The target was a putative transcriptional regulatory protein of the ArsR family, from Pseudomonadota.

Target sequence: MEISHAVAALGALAQQTRLRVFRLLITEGAKGLPATEIAARLGVRRNLMSAHLRALHQAGLSISRREGRQIYHAVDVAAVRHLLTFLVQDCCQGNADQCASLLNDILPLTGCKGEASMGQELLN

Starting minibinder sequence: MSKKKLKKKLKKKAFARLVKSFRASLARSRGKGWTAKSRMAALDNLIEEMMAANRMINRMVGGGNEEEDDLYDDFNDEDDEDLFQ

All structures and binding effects described here were predicted rather than measured.

The D70→Y edit, in the binder's third helix, was predicted to be affinity-neutral. Tyrosine kept the aspartate's contact with target Q15 and added a backbone hydrogen bond with target R18. The extra bond brought no evident advantage, and the starting design remained the baseline.

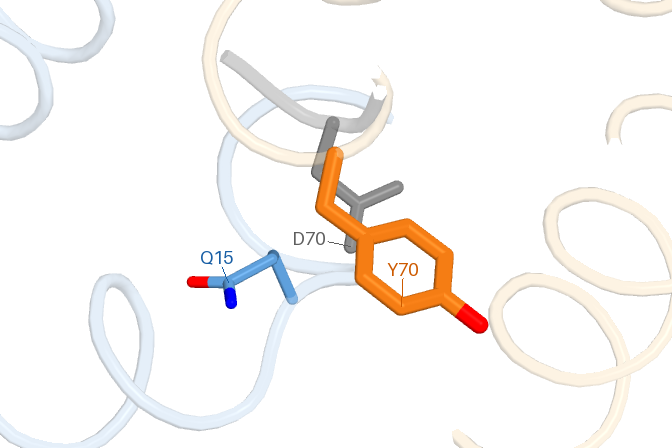
Binder D70→Y beside target Q15, with the old side chain in gray, the new one in orange and the target in blue. In every panel, a dashed line is a polar contact in that particular model; the description keeps to bonds found in a majority of the models.

Predicted binding after R23→W, in the first helix, was worse than the baseline's. The binder's arginine had rested against target F86 and L87, hydrogen-bonded to the F86 backbone and formed a salt bridge with D90. Tryptophan could not be placed reliably, but losing those polar interactions was a plausible cause.

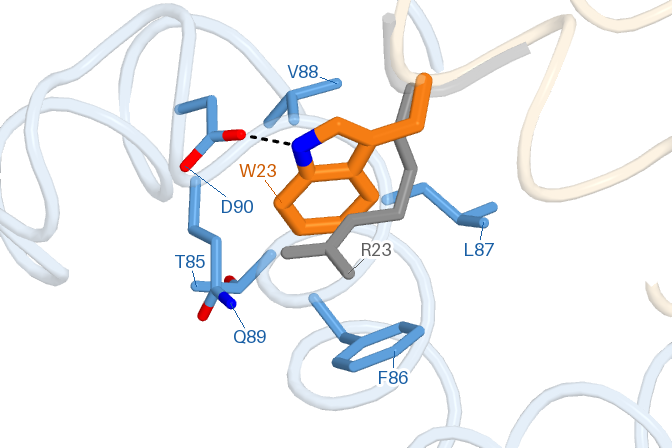
Binder R23→W with the target stretch from T85 to D90.

With M51→Q, in the second helix, the binder was expected to rank alongside the baseline. Methionine had touched target A14, Q15 and L19, whereas glutamine reached only A14, suggesting that the other contacts contributed little. The edit was not kept.

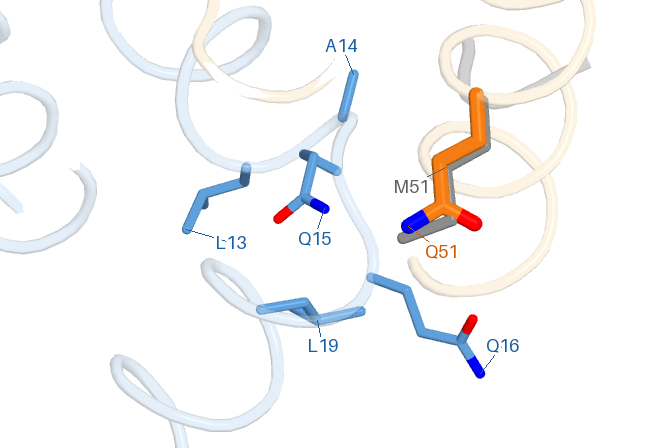
Binder M51→Q near target A14, Q15 and L19.

F22→R, in the first helix, sharply reduced predicted affinity. Phenylalanine had lain against target L87. The variant's binding geometry was uncertain, but a charged side chain probably suited that nonpolar neighbor poorly.

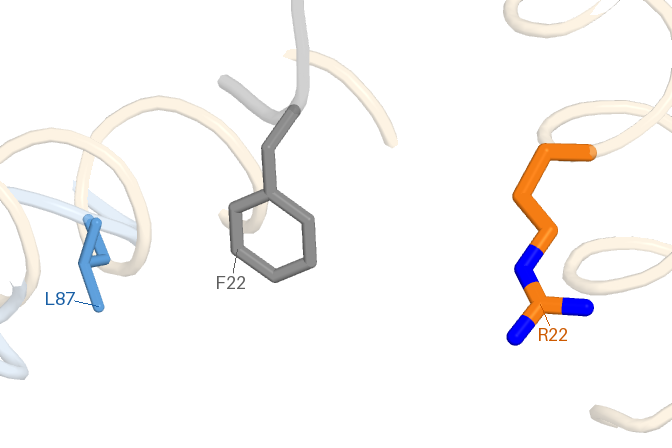
Binder F22→R beside target L87, with the variant laid onto the baseline's pose.

Modelled binding after F84→S, in the binder's tail, was on par with the baseline's. Phenylalanine had contacted target A35, R46, M49 and S50, while serine found no lasting partner and the binder shifted position. Those tail contacts appeared dispensable, and the baseline stood.

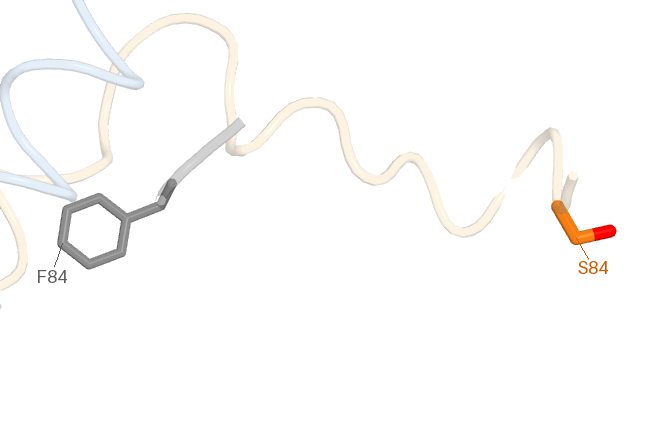
Binder F84→S, with the old binder laid onto the new pose.

With I47→L + D74→F, in the second and third helices, the binder ranked above the baseline in predicted binding. Isoleucine had only grazed target L10, L13 and L19; leucine, which branches farther from the backbone, settled against L13, A14 and L19. Binder V19 also gained contact with target L10. F74 gave up the aspartate's salt bridge to target R18 without finding a consistent partner. Closer nonpolar packing may have explained the gain, but neither edit was tested alone. Both were carried forward.

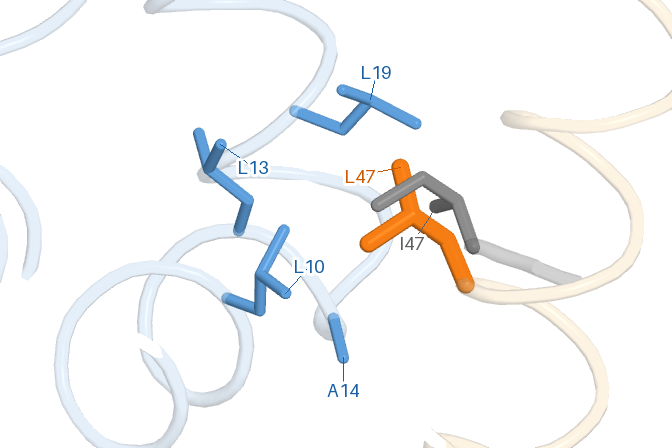
Binder I47→L among target L10, L13, A14 and L19.

L43→R, in the second helix, was computed to be strongly affinity-reducing. Leucine had made no persistent target contact and the variant had no dependable placement, so contacts did not explain the loss. The charge may have disturbed nearby hydrophobic packing or the binder's own fold.

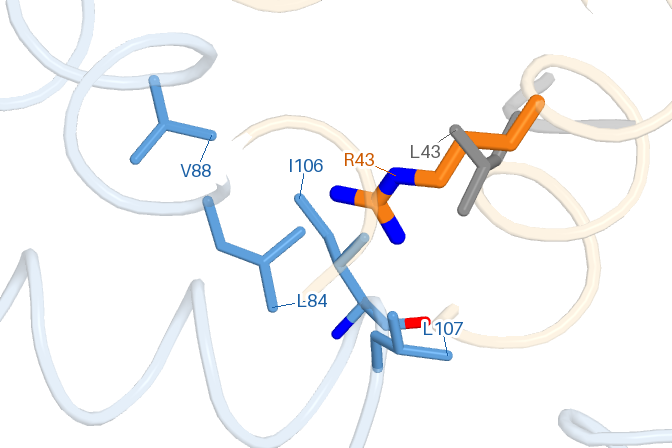
Binder L43→R laid onto the baseline's pose, near target L84, V88, I106 and L107.

Predicted binding after V19→P + M50→R was far worse than the baseline's. V19, in the first helix, had contacted target V7 and L10, and M50, in the second, had met L10 and A14. Neither replacement could be positioned with confidence. Proline could have disrupted its helix, and arginine could have brought charge onto a nonpolar patch, but their effects were not separated.

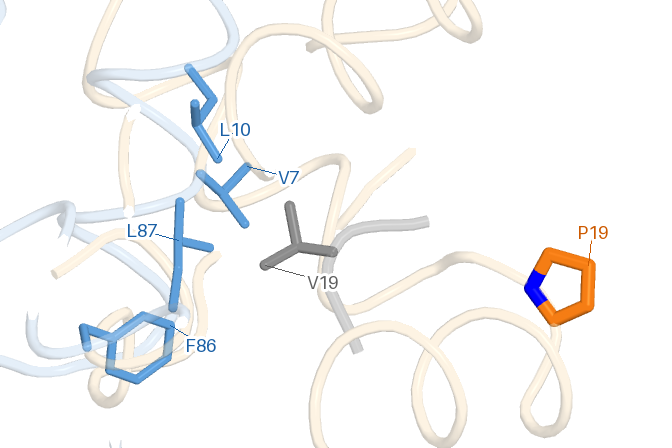
Binder V19→P laid onto the baseline's pose, near target V7, L10, F86 and L87.

With V19→I, the design was expected to bind better than the baseline. Isoleucine retained valine's contacts with target V7 and L10 and extended to I3, while binder W34 gained contact with target L102. The extra carbon probably filled this hydrophobic patch more fully. This variant became the baseline.

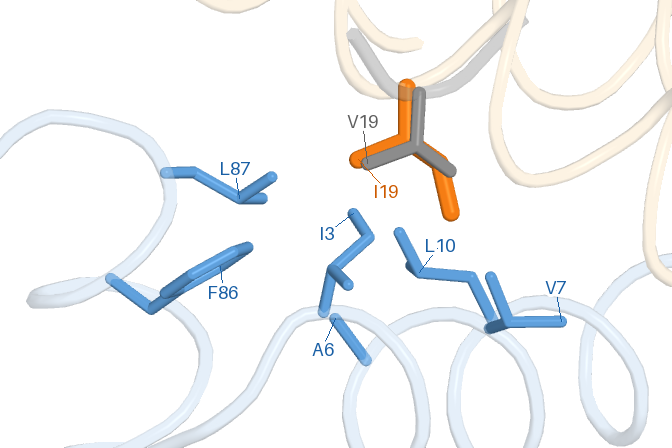
Binder V19→I with target I3, A6, V7 and L10.

M40→I, in the second helix, lowered predicted affinity. The side chain traded target L122 for I106, binder W34 lost target L102, and binder F75 moved from target V7 to Q58. Both amino acids are hydrophobic, so methionine's reach and flexibility may have mattered.

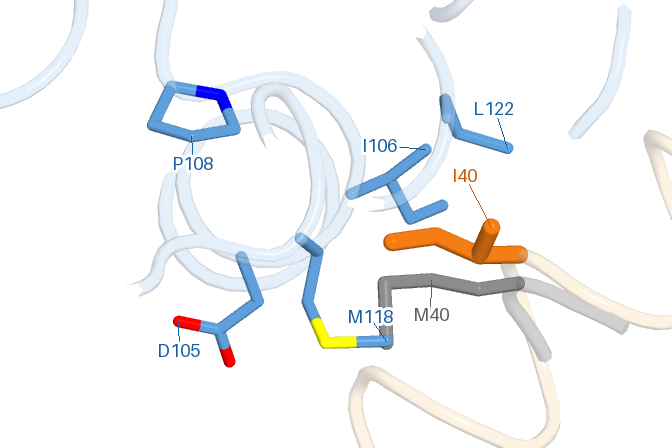
Binder M40→I near target I106, M118 and L122.

Computed binding after L26→G + D80→N, in the first helix and tail, roughly matched the baseline's. Glycine lost leucine's faint contacts with target L87, V88 and C91, while asparagine brushed target V7 where aspartate had had no stable partner. The binder shifted: its F15 and I19 lost contacts near the target's N terminus, its M40 and L43 met target F22 and L84, and its R23 hydrogen-bonded to the target's L87 backbone. These changes may have offset each other. Neither edit was kept.

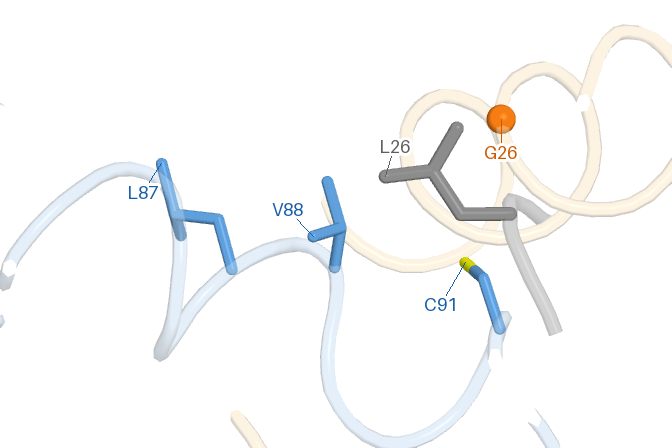
Binder L26→G beside target L87, V88 and C91.

With R39→F, in the second helix, the binder was predicted to outrank the baseline. Arginine had leaned on target D105, whereas phenylalanine nestled against L84, V88 and I106. Covering this hydrophobic cluster with an aromatic ring likely outweighed the lost contact, and the edit joined the baseline.

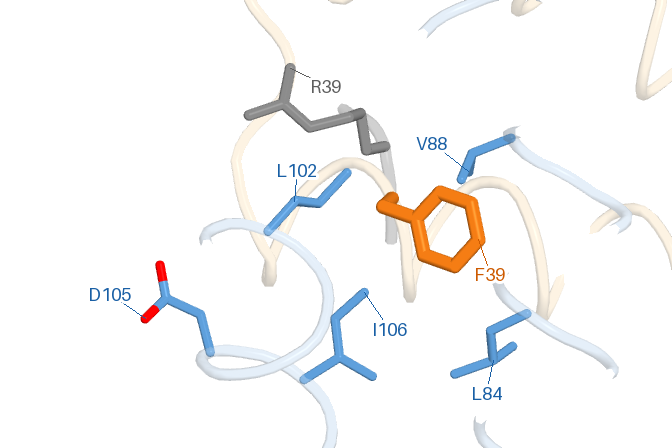
Binder R39→F among target L84, V88, D105 and I106.

I19→M + A27→Y, both in the first helix, caused a large drop in predicted affinity. Methionine kept target L10 but exchanged I3 and V7 for F86 and L87. Tyrosine only skimmed target D90 and C91, where alanine had sat against D90. The binder moved, separating its L26 from target V88 and its L71 from target H52. Either altered shape at 19 or added bulk at 27 could have unseated the helix.

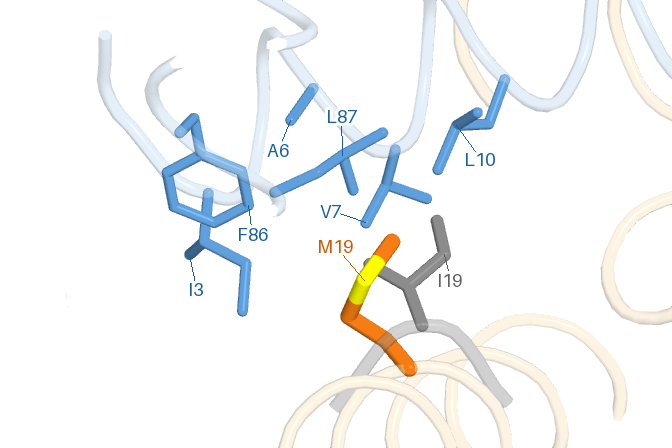
Binder I19→M with target I3, V7, L10, F86 and L87.

Modelled binding after K20→L, in the first helix, was level with the baseline's. Both side chains touched target I3, suggesting that lysine's hydrocarbon stem already supplied what leucine offered. Lysine stayed.

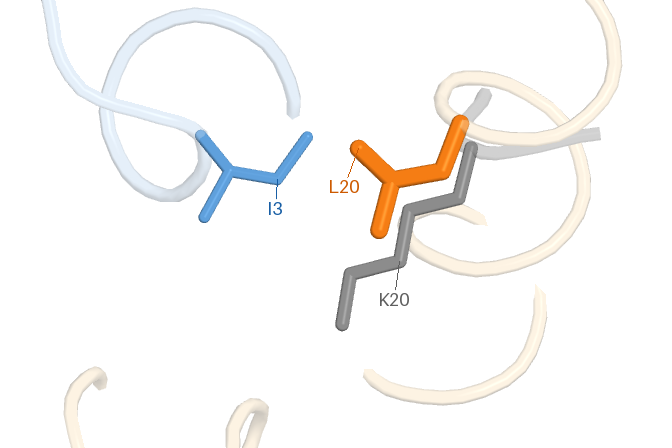
Binder K20→L beside target I3.

With G31→Y + E78→T, both in loops, the binder was expected to rank alongside the baseline. Glycine had scarcely reached target C91 and Q98, while tyrosine engaged both, plus C92 and L102. Threonine lost glutamate's marginal contact with target Q58, and binder F84 picked up target S4. The added contacts yielded no clear benefit, and neither edit was retained.

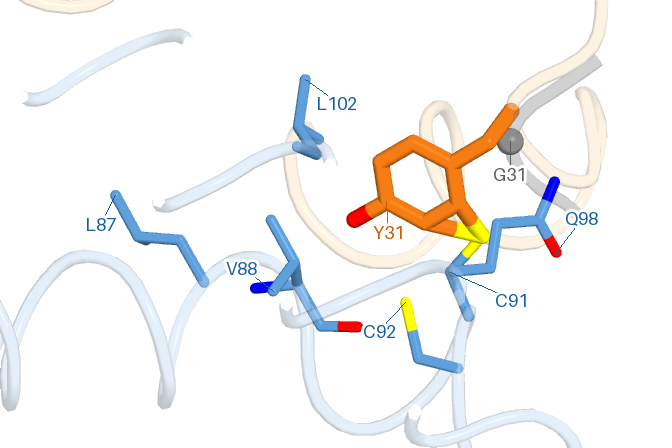
Binder G31→Y near target C91, C92, Q98 and L102.

D73→F, in the third helix, was predicted to enhance affinity. Its own contacts explained little, since aspartate had grazed target A55 and phenylalanine merely grazed V7. Elsewhere, binder D70 gained a salt bridge with target R18, binder I19 reached target A6, binder F74 exchanged target V7 for A12, and binder L71 lost target H52. The benefit may therefore have been indirect, through a resettling of this acidic helix. The edit was kept.

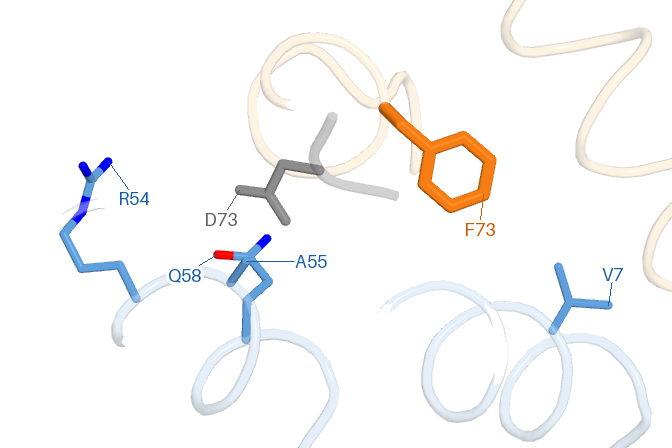
Binder D73→F with target V7, R54, A55 and Q58.

The best design combined V19→I + R39→F + I47→L + D73→F + D74→F. Its predicted binding was far better than the starting design's, and its interface was modelled with confidence.

Final sequence: MSKKKLKKKLKKKAFARLIKSFRASLARSRGKGWTAKSFMAALDNLLEEMMAANRMINRMVGGGNEEEDDLYFFFNDEDDEDLFQ

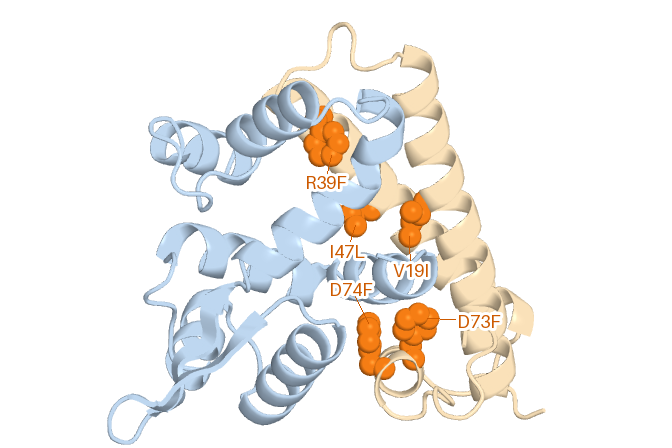
The final complex, with the target in pale blue, the binder in pale orange and the side chains that differ from the start as orange spheres.

For this target, the predictions favored well-fitted hydrophobic side chains bordered by salt bridges. Binder F15, I19, L47 and M50 covered the target's N-terminal region, with isoleucine preferred over valine at 19. Aromatic binder residues F22 and F39 met the nonpolar surface formed by target L84, L87, V88 and I106, and methionine suited binder position 40 better than isoleucine. In the third helix, phenylalanine was favored over aspartate at 73, while F74 and F75 ended up against the target around A55. Binder R23 paired with target D90 and appeared worth preserving. Binder D44, E67 and D70 paired with target R23, R45 and R18, respectively, although those bridges were not tested individually.

The predictions disfavored arginine at binder positions 22 and 43, tryptophan at 23, and the combinations V19→P + M50→R and I19→M + A27→Y. Variants with loop or tail edits changed little, so the modelled advantage lay in the fit of the helices rather than in simply adding contacts.